Biochemist: The target is the purS protein of phosphoribosylformylglycinamidine synthase, from unclassified Elusimicrobiota.

Target sequence: MAEAVLIEVSTRTRARKAAAAKRVNALLASWDLGRVSCLNVSKLYRIHGGLSPGRVETVARDLLSDPIVEDYSIDRAPLKKGTVFADVWYKAGVTDAVGESVLGAIGCLGISGAESASSGVRYEFSSGPASDASEKLPGFAKRELLNPLVQECRIRKP

Starting minibinder: SLSEHQRRVLLAISKLYIRLLQGDEEEKKILYKKKKAEFAKISLQEVYDYFRSKAKKQPGIQAYQNAVDFMEKVLKLEYDLANGLN

Predicted complex (target, then binder):
């Protein structure tokens, strides 16, 4: 696979993050996973090709985020113990209209080097460090957070 | 290459278009209503015509063709939303 950069865009304030996660937290409770919290639901964009770091910053800052109400990060990894990312992507071969449009927009802006782009959603979870609830999160995500016919979930932990 | 004004217009259009694609039907309607005045200030047809003209004059410059292809999708989405087809 060609080199890829992962751009994450999320609302800035705790209140807006909590509002975005409200439905997911209700679903966690119904799964006997109430000791797990969803802290945020964010947008993901994965871009393959040879974009320079400065051009990646331009894309994240100017194209993909609204600087008034959103923050972005590049290649953010889960670092704190108890953190779990569930990243939802379209399966290979499934049309990703958002990803195609991101790639088209990058090209229209005269930014060279991008070869493909994908869009996804990140669900960020937090649990106590001794909890084994994260073992159930892949099944939870598959049942509640995606359409398994066309989407898949990638779990990331520290 | 693109003028600074044209680049700014294209950036604004691109940001809005990507967000419209991510929303469900209600989110699309809400966002379109909020940004309708911005669409009215941005002559999407003029931006399309500009890039189409450039692409015809310089068919080897991929950026112009990419802009044409992109603007065709934007014009279709705006038409559909303005006419309630989604």
């Amino acid at each position: 696979m060609a080199e890829a950069v992962l751009i994450e865009v999320s609302t800035r304030t705790r209140a807006r993050k909590a509002a975005a996660a409200k439905r997911v937290n209700a679903l966690l409770a119904s799964w006997d996973l109430g000791r797990v919290s969803c802290l945020n639901v964010s947008k993901l964009y994965r871009i393959h090709g040879g974009l320079s770091p400065g051009r990646v910053e331009t894309v994240a800052r100017d194209l993909l985020s609204d600087p008034i109400v959103e923050d972005y990060s590049i290649d953010r990894a889960p670092l704190k113990k108890g953190t779990v990312f569930a990243d939802v992507w379209y399966k290979a071969g499934v049309t990703d209209a958002v990803g195609e449009s991101v790639l088209g927009a990058i090209g229209c802006l005269g930014i060279s080097g991008a070869e493909s782009a994908s869009s996804g959603v990140r669900y960020e979870f937090s649990s106590g460090p001794a909890s084994d609830a994260s073992e159930k999160l892949p099944g939870f995500a598959k049942r509640e957070l995606l359409n398994p016919l066309v989407q898949e979930c990638r779990i990331r932990k520290p | 290459s693109l003028s600074e004004h044209q680049r700014r217009v294209l950036l604004a259009i691109s940001k809005l278009y990507i967000r419209l694609l991510q929303g469900d039907e209600e989110e699309k309607k809400i966002l379109y209503k909020k940004k309708k005045a911005e669409f009215a200030k941005i002559s999407l047809q003029e931006v399309y015509d500009y890039f189409r003209s450039k692409a015809k004059k310089q068919p080897g410059i991929q950026a112009y063709q990419n802009a044409v292809d992109f603007m065709e999708k934007v014009l279709k989405l705006e038409y559909d939303l303005a006419n309630g087809l989604n």

Structural biologist: All structures and binding effects here are computed, not measured.

Biochemist: The first round mutates the starting binder, our template, with p.Tyr17Trp/p.Leu21Trp. In helix 1, Tyr17 contacts target Ser101 and Leu21 contacts target Val98. Is this deleterious?

Structural biologist: Yes, it is predicted to be. Trp21 reaches target Ala97 as well as Val98, but Trp17 only grazes Ser101. The bulky rings may fit this target helix poorly.

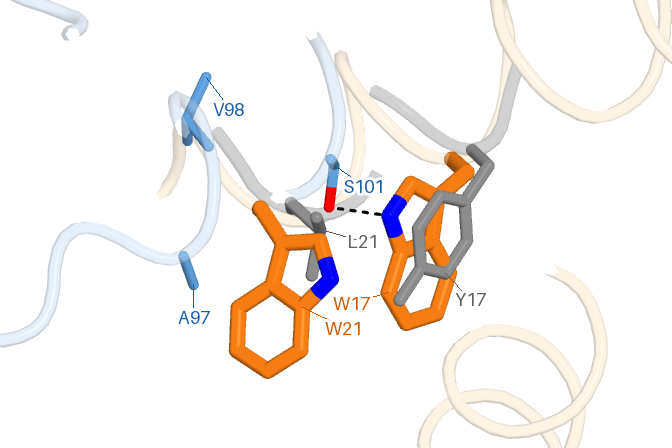
Binder p.Tyr17Trp/p.Leu21Trp near target Ala97, Val98 and Ser101, with old side chains gray, new ones orange and target residues blue. The close-ups each come from a single predicted structure, whose polar contacts are dashed; the text goes by what most predictions agree on, which may be fewer bonds.

Biochemist: Should p.Ala37Lys/p.Asp69Glu keep, gain or lose binding? These positions, in helices 2 and 4, have no steady target contact.

Structural biologist: It is likely to keep it. Neither new residue engages the target, and binder Phe70 loses target Ala105 without evident cost. The template stays.

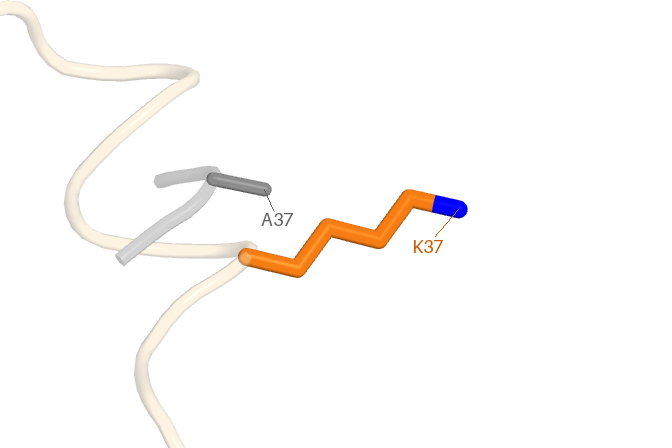
Binder p.Ala37Lys, with no target residue close enough to draw.

Biochemist: Binder Leu10 lies against target Cys108, and Leu11 against Asp62, Leu63 and Leu109. How does p.Leu10Phe/p.Leu11Ala alter recognition?

Structural biologist: Predicted recognition is about unchanged, so neither is adopted. Phe10 keeps Cys108, while Ala11 hardly reaches its partners. Binder Phe51 replaces Phe70 against Cys108, and Lys15 hydrogen-bonds to the target's Ser65 backbone, perhaps compensating.

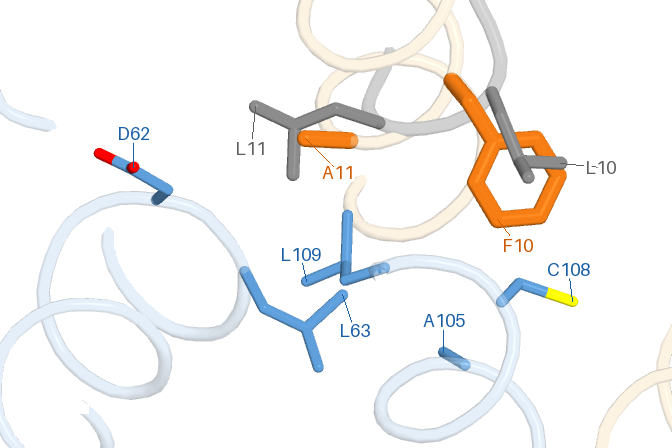
Binder p.Leu10Phe/p.Leu11Ala near target Asp62, Leu63, Cys108 and Leu109.

Biochemist: Is p.Ile18Val/p.Ala67Leu harmful? Binder Ile18 nestles against target Leu63 and Val102, while Ala67 in helix 4 brushes Cys108.

Structural biologist: Yes, severely, in the prediction, and no reliable bound arrangement emerges. Valine may underfill a hydrophobic patch, or leucine may crowd the interface.

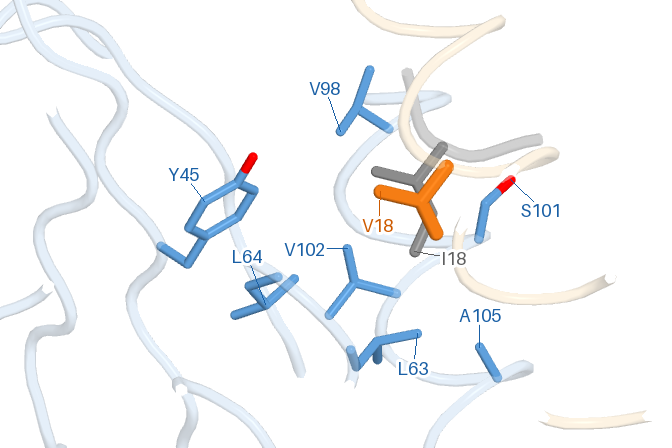
Binder p.Ile18Val near target Leu63 and Val102.

Biochemist: What is expected of p.Arg7Glu/p.Ile18Ala? Besides shortening Ile18, it replaces binder Arg7, which hydrogen-bonds to the target's Leu109 backbone.

Structural biologist: A large loss of binding is likely, and the binder cannot be placed with confidence. Glutamate cannot donate that bond, and alanine removes most of the hydrophobic side chain. Either could matter.

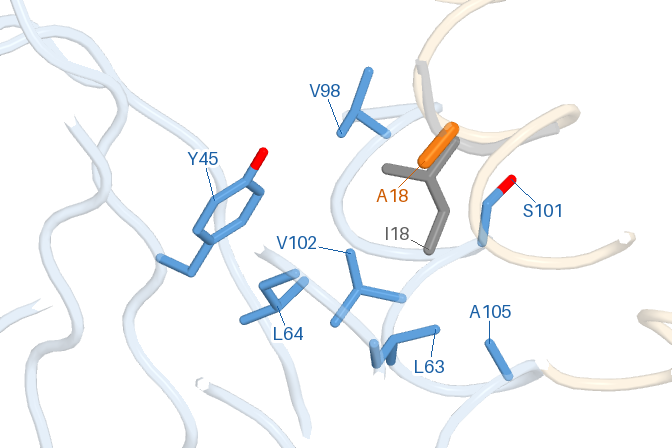
Binder p.Ile18Ala near target Leu63 and Val102.

Biochemist: Binder Arg19 forms a salt bridge with target Glu70 and a hydrogen bond to the Leu64 backbone. How does p.Arg19Trp/p.Ala67Phe affect recognition?

Structural biologist: Modelled recognition worsens. Phe67 settles against target Cys108 and binder Lys15 bonds to Ser65, but Trp19 finds no steady partner and Arg7 loses its bond. Removing the positive charge near Glu70 may contribute.

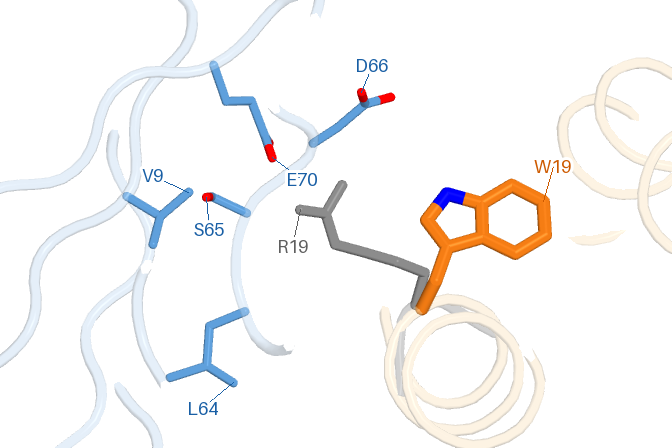
Binder p.Arg19Trp near target Leu64, Asp66 and Glu70.

Biochemist: Is p.Leu2Gln/p.Tyr17Phe deleterious? Binder Leu2, in a loop, skims target Cys108, and Tyr17 meets Ser101.

Structural biologist: No, it is predicted to be neutral, and the template stays. Gln2 has no steady contact, while Phe17 retains Ser101, suggesting the hydroxyl is dispensable. Binder Asn66 gains target Gly107, and Arg7 loses its bond.

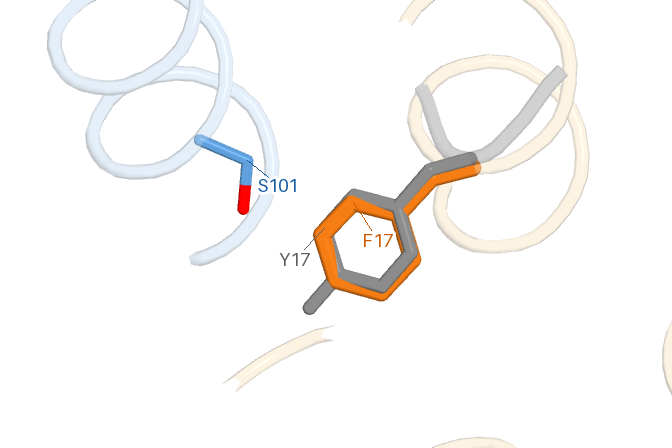
Binder p.Tyr17Phe beside target Ser101.

Biochemist: Binder Gln22 contacts target Lys43 and Val98 and hydrogen-bonds to Tyr45. Would p.Ile18Leu/p.Gln22Val keep, gain or lose binding?

Structural biologist: It is likely to lose binding. Leu18 holds target Leu63 and Val102 and adds Ser101, but Val22 disengages, and binder Arg7 and Arg19 lose their backbone bonds. Valine lacks glutamine's reach and amide, a plausible though unisolated cause.

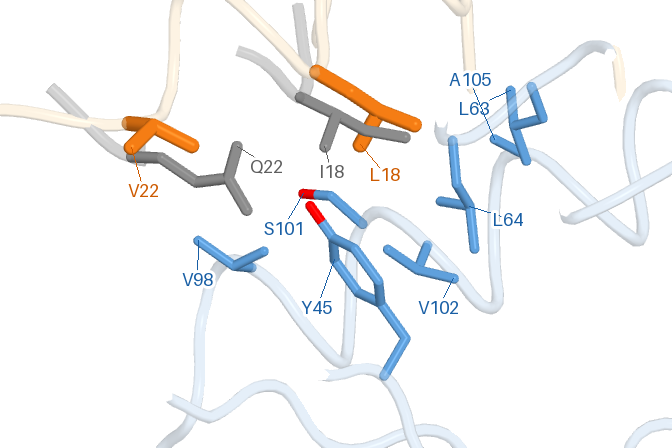
Binder p.Ile18Leu/p.Gln22Val near target Tyr45, Leu63, Val98 and Val102.

Biochemist: How does p.Lys15Trp/p.Ile18Thr change recognition? Binder Lys15 rests on target Asp62 and Leu63, beside Ile18.

Structural biologist: Predicted recognition worsens sharply, leaving no trustworthy placement. Every variant with a smaller residue 18 does this, suggesting the patch needs hydrophobic bulk, although each carries another mutation. Trp15 could also clash.

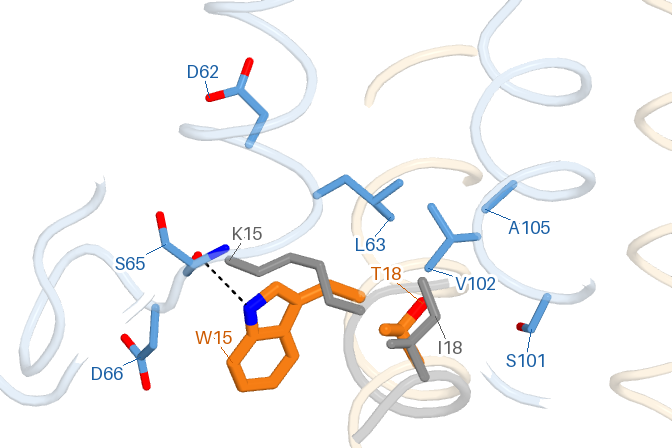
Binder p.Lys15Trp/p.Ile18Thr near target Asp62, Leu63 and Val102.

Biochemist: Is p.Tyr79Phe/p.Asp80Glu deleterious? Neither helix 4 residue steadily touches the target.

Structural biologist: No, it is predicted to be strongly advantageous, and becomes the template. The new residues make no steady contact either. Elsewhere, binder Phe51 gains target Cys108, Ala63 gains Ser112, and Lys15 bonds to the Ser65 backbone, while Arg7 loses its bond. The helices may settle differently, but the mechanism is unclear.

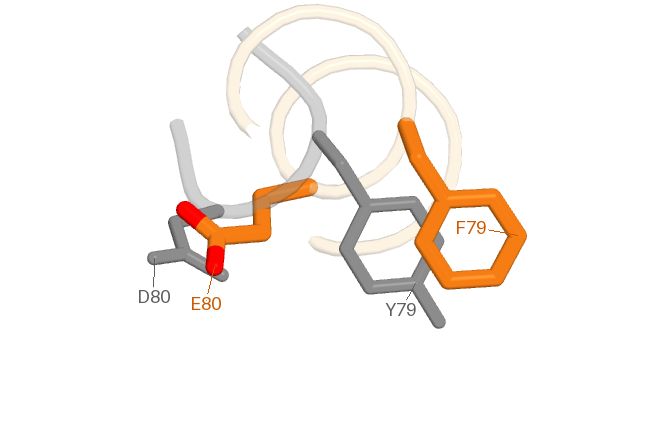
Binder p.Tyr79Phe/p.Asp80Glu, with the old binder laid onto the new pose and no target residue close enough to draw.

Biochemist: What should p.Tyr32Lys/p.Arg52Lys do to binding? These residues, in helices 2 and 3, also lack steady target contacts.

Structural biologist: A large loss is likely. Neither lysine engages the target, yet the binder's newly gained Lys15, Phe51 and Ala63 contacts vanish and the Arg7 bond returns. That suggests an indirect effect on how the binder sits.

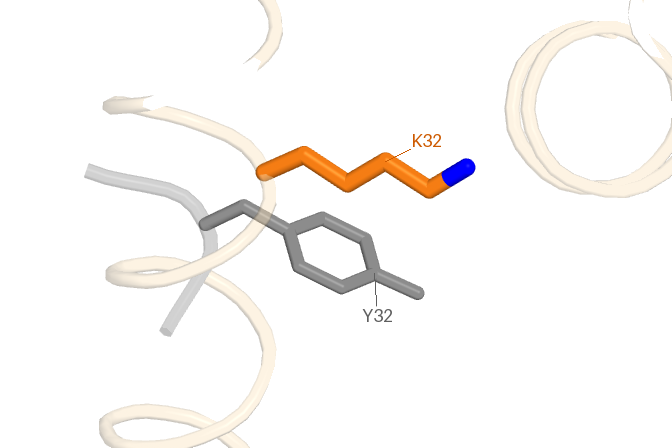
Binder p.Tyr32Lys, with no target residue close enough to draw.

Biochemist: How does p.Val9Thr/p.Arg19Lys alter recognition? Binder Val9 has no steady partner, while Arg19 bonds to target Leu64 and Glu70 and lies near positively charged Lys43.

Structural biologist: Modelled recognition improves, and both mutations enter the template. Thr9 remains unengaged. Lys19 keeps the salt bridge and the like-charged neighbour but drops the backbone bond, so the contacts do not explain the gain.

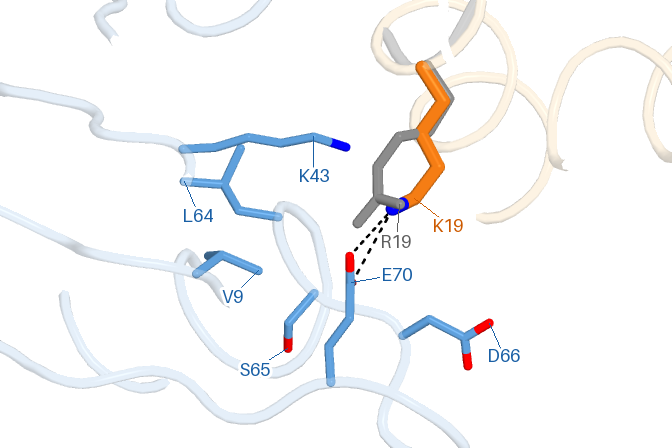
Binder p.Arg19Lys near target Lys43, Leu64 and Glu70.

Biochemist: Is p.Tyr32Lys/p.Lys35Leu harmful? Both helix 2 positions lack steady target contacts.

Structural biologist: No, it is predicted to help, and both are carried forward. Neither engages the target, and binder Lys15 loses its Ser65 bond, so the reason is obscure. Evidently Lys32 is not always costly: its partner mutation or the changed template matters.

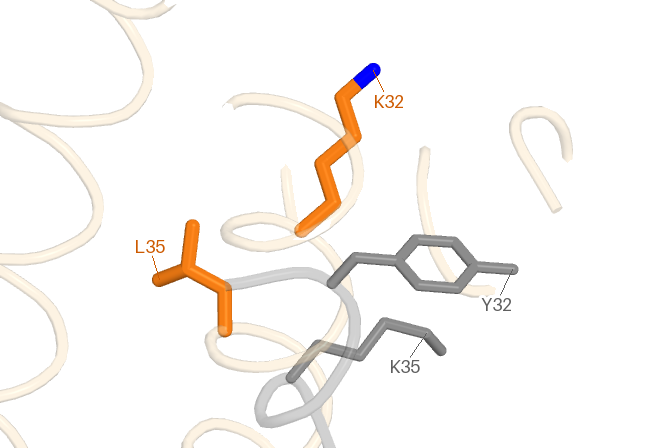
Binder p.Tyr32Lys/p.Lys35Leu, with no target residue close enough to draw.

Biochemist: In this template, binder Leu11 contacts target Asp62 and Leu63, and Lys19 only brushes Asp66. Would p.Leu11Ala/p.Lys19Arg keep, gain or lose binding?

Structural biologist: It is likely to keep it, and the template stays. Ala11 merely grazes target Leu109, while Arg19 restores the Leu64 and Glu70 bonds, still near Lys43. Binder Lys15 and Gln62 bond to the backbones of target Ser65 and Glu115 respectively, and Ile18 gains Ser101. These gains may offset the smaller side chain.

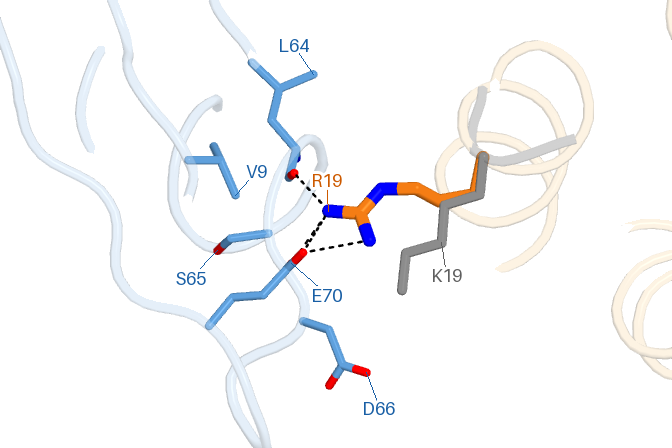
Binder p.Lys19Arg near target Leu64, Asp66 and Glu70.

Biochemist: And how does p.Leu11Ala/p.Lys54Glu affect recognition? Binder Lys54, in helix 3, has no steady partner.

Structural biologist: Predicted recognition is about the same, so neither is adopted. Glu54 stays unengaged and Ala11 skims target Leu109, while binder Lys15 again gains Ser65 and Ile18 gains Ser101. Position 11 seems to tolerate alanine, perhaps because its neighbours adjust.

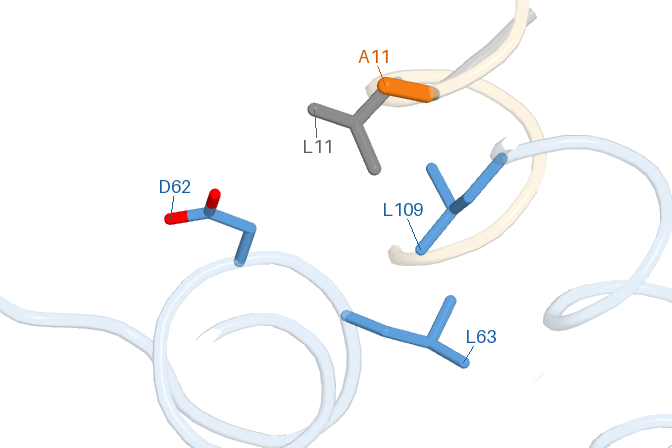
Binder p.Leu11Ala near target Asp62, Leu63 and Leu109.

Biochemist: Which design is best overall?

Structural biologist: The template carrying p.Val9Thr/p.Arg19Lys/p.Tyr32Lys/p.Lys35Leu/p.Tyr79Phe/p.Asp80Glu. It is predicted to bind far better than the start, with a confidently modelled interface.

Final sequence: SLSEHQRRTLLAISKLYIKLLQGDEEEKKILKKKLKAEFAKISLQEVYDYFRSKAKKQPGIQAYQNAVDFMEKVLKLEFELANGLN

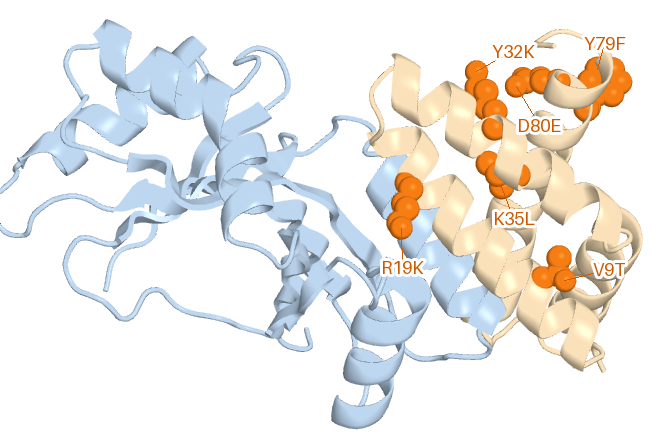
The whole final complex, target pale blue and binder pale orange, with side chains that differ from the start as orange spheres.

Biochemist: What does this target want from a binder?

Structural biologist: The predictions favor a largely hydrophobic face on helix 1: Ile18 against target Leu63 and Val102, Leu21 against Val98, and tyrosine or phenylalanine at 17 against Ser101. Binder Gln22 supplies an amide for target Tyr45, and Lys15 lies along Leu63.

Binder Leu10, Phe51, Ala67, Phe70 and Met71 gather nonpolar side chains around target Cys108, while binder Lys73 pairs with Glu100. Lysine or arginine suits binder position 19, whereas the Arg7 bond and Leu11's bulk appear dispensable.

Since the mutations come in pairs, the warnings are tentative: avoid shrinking binder residue 18, losing the amide at 22, or placing tryptophan at 15, 17, 19 or 21. Positions outside the interface deserve attention too, as the largest predicted gain comes from mutations with no steady target contact.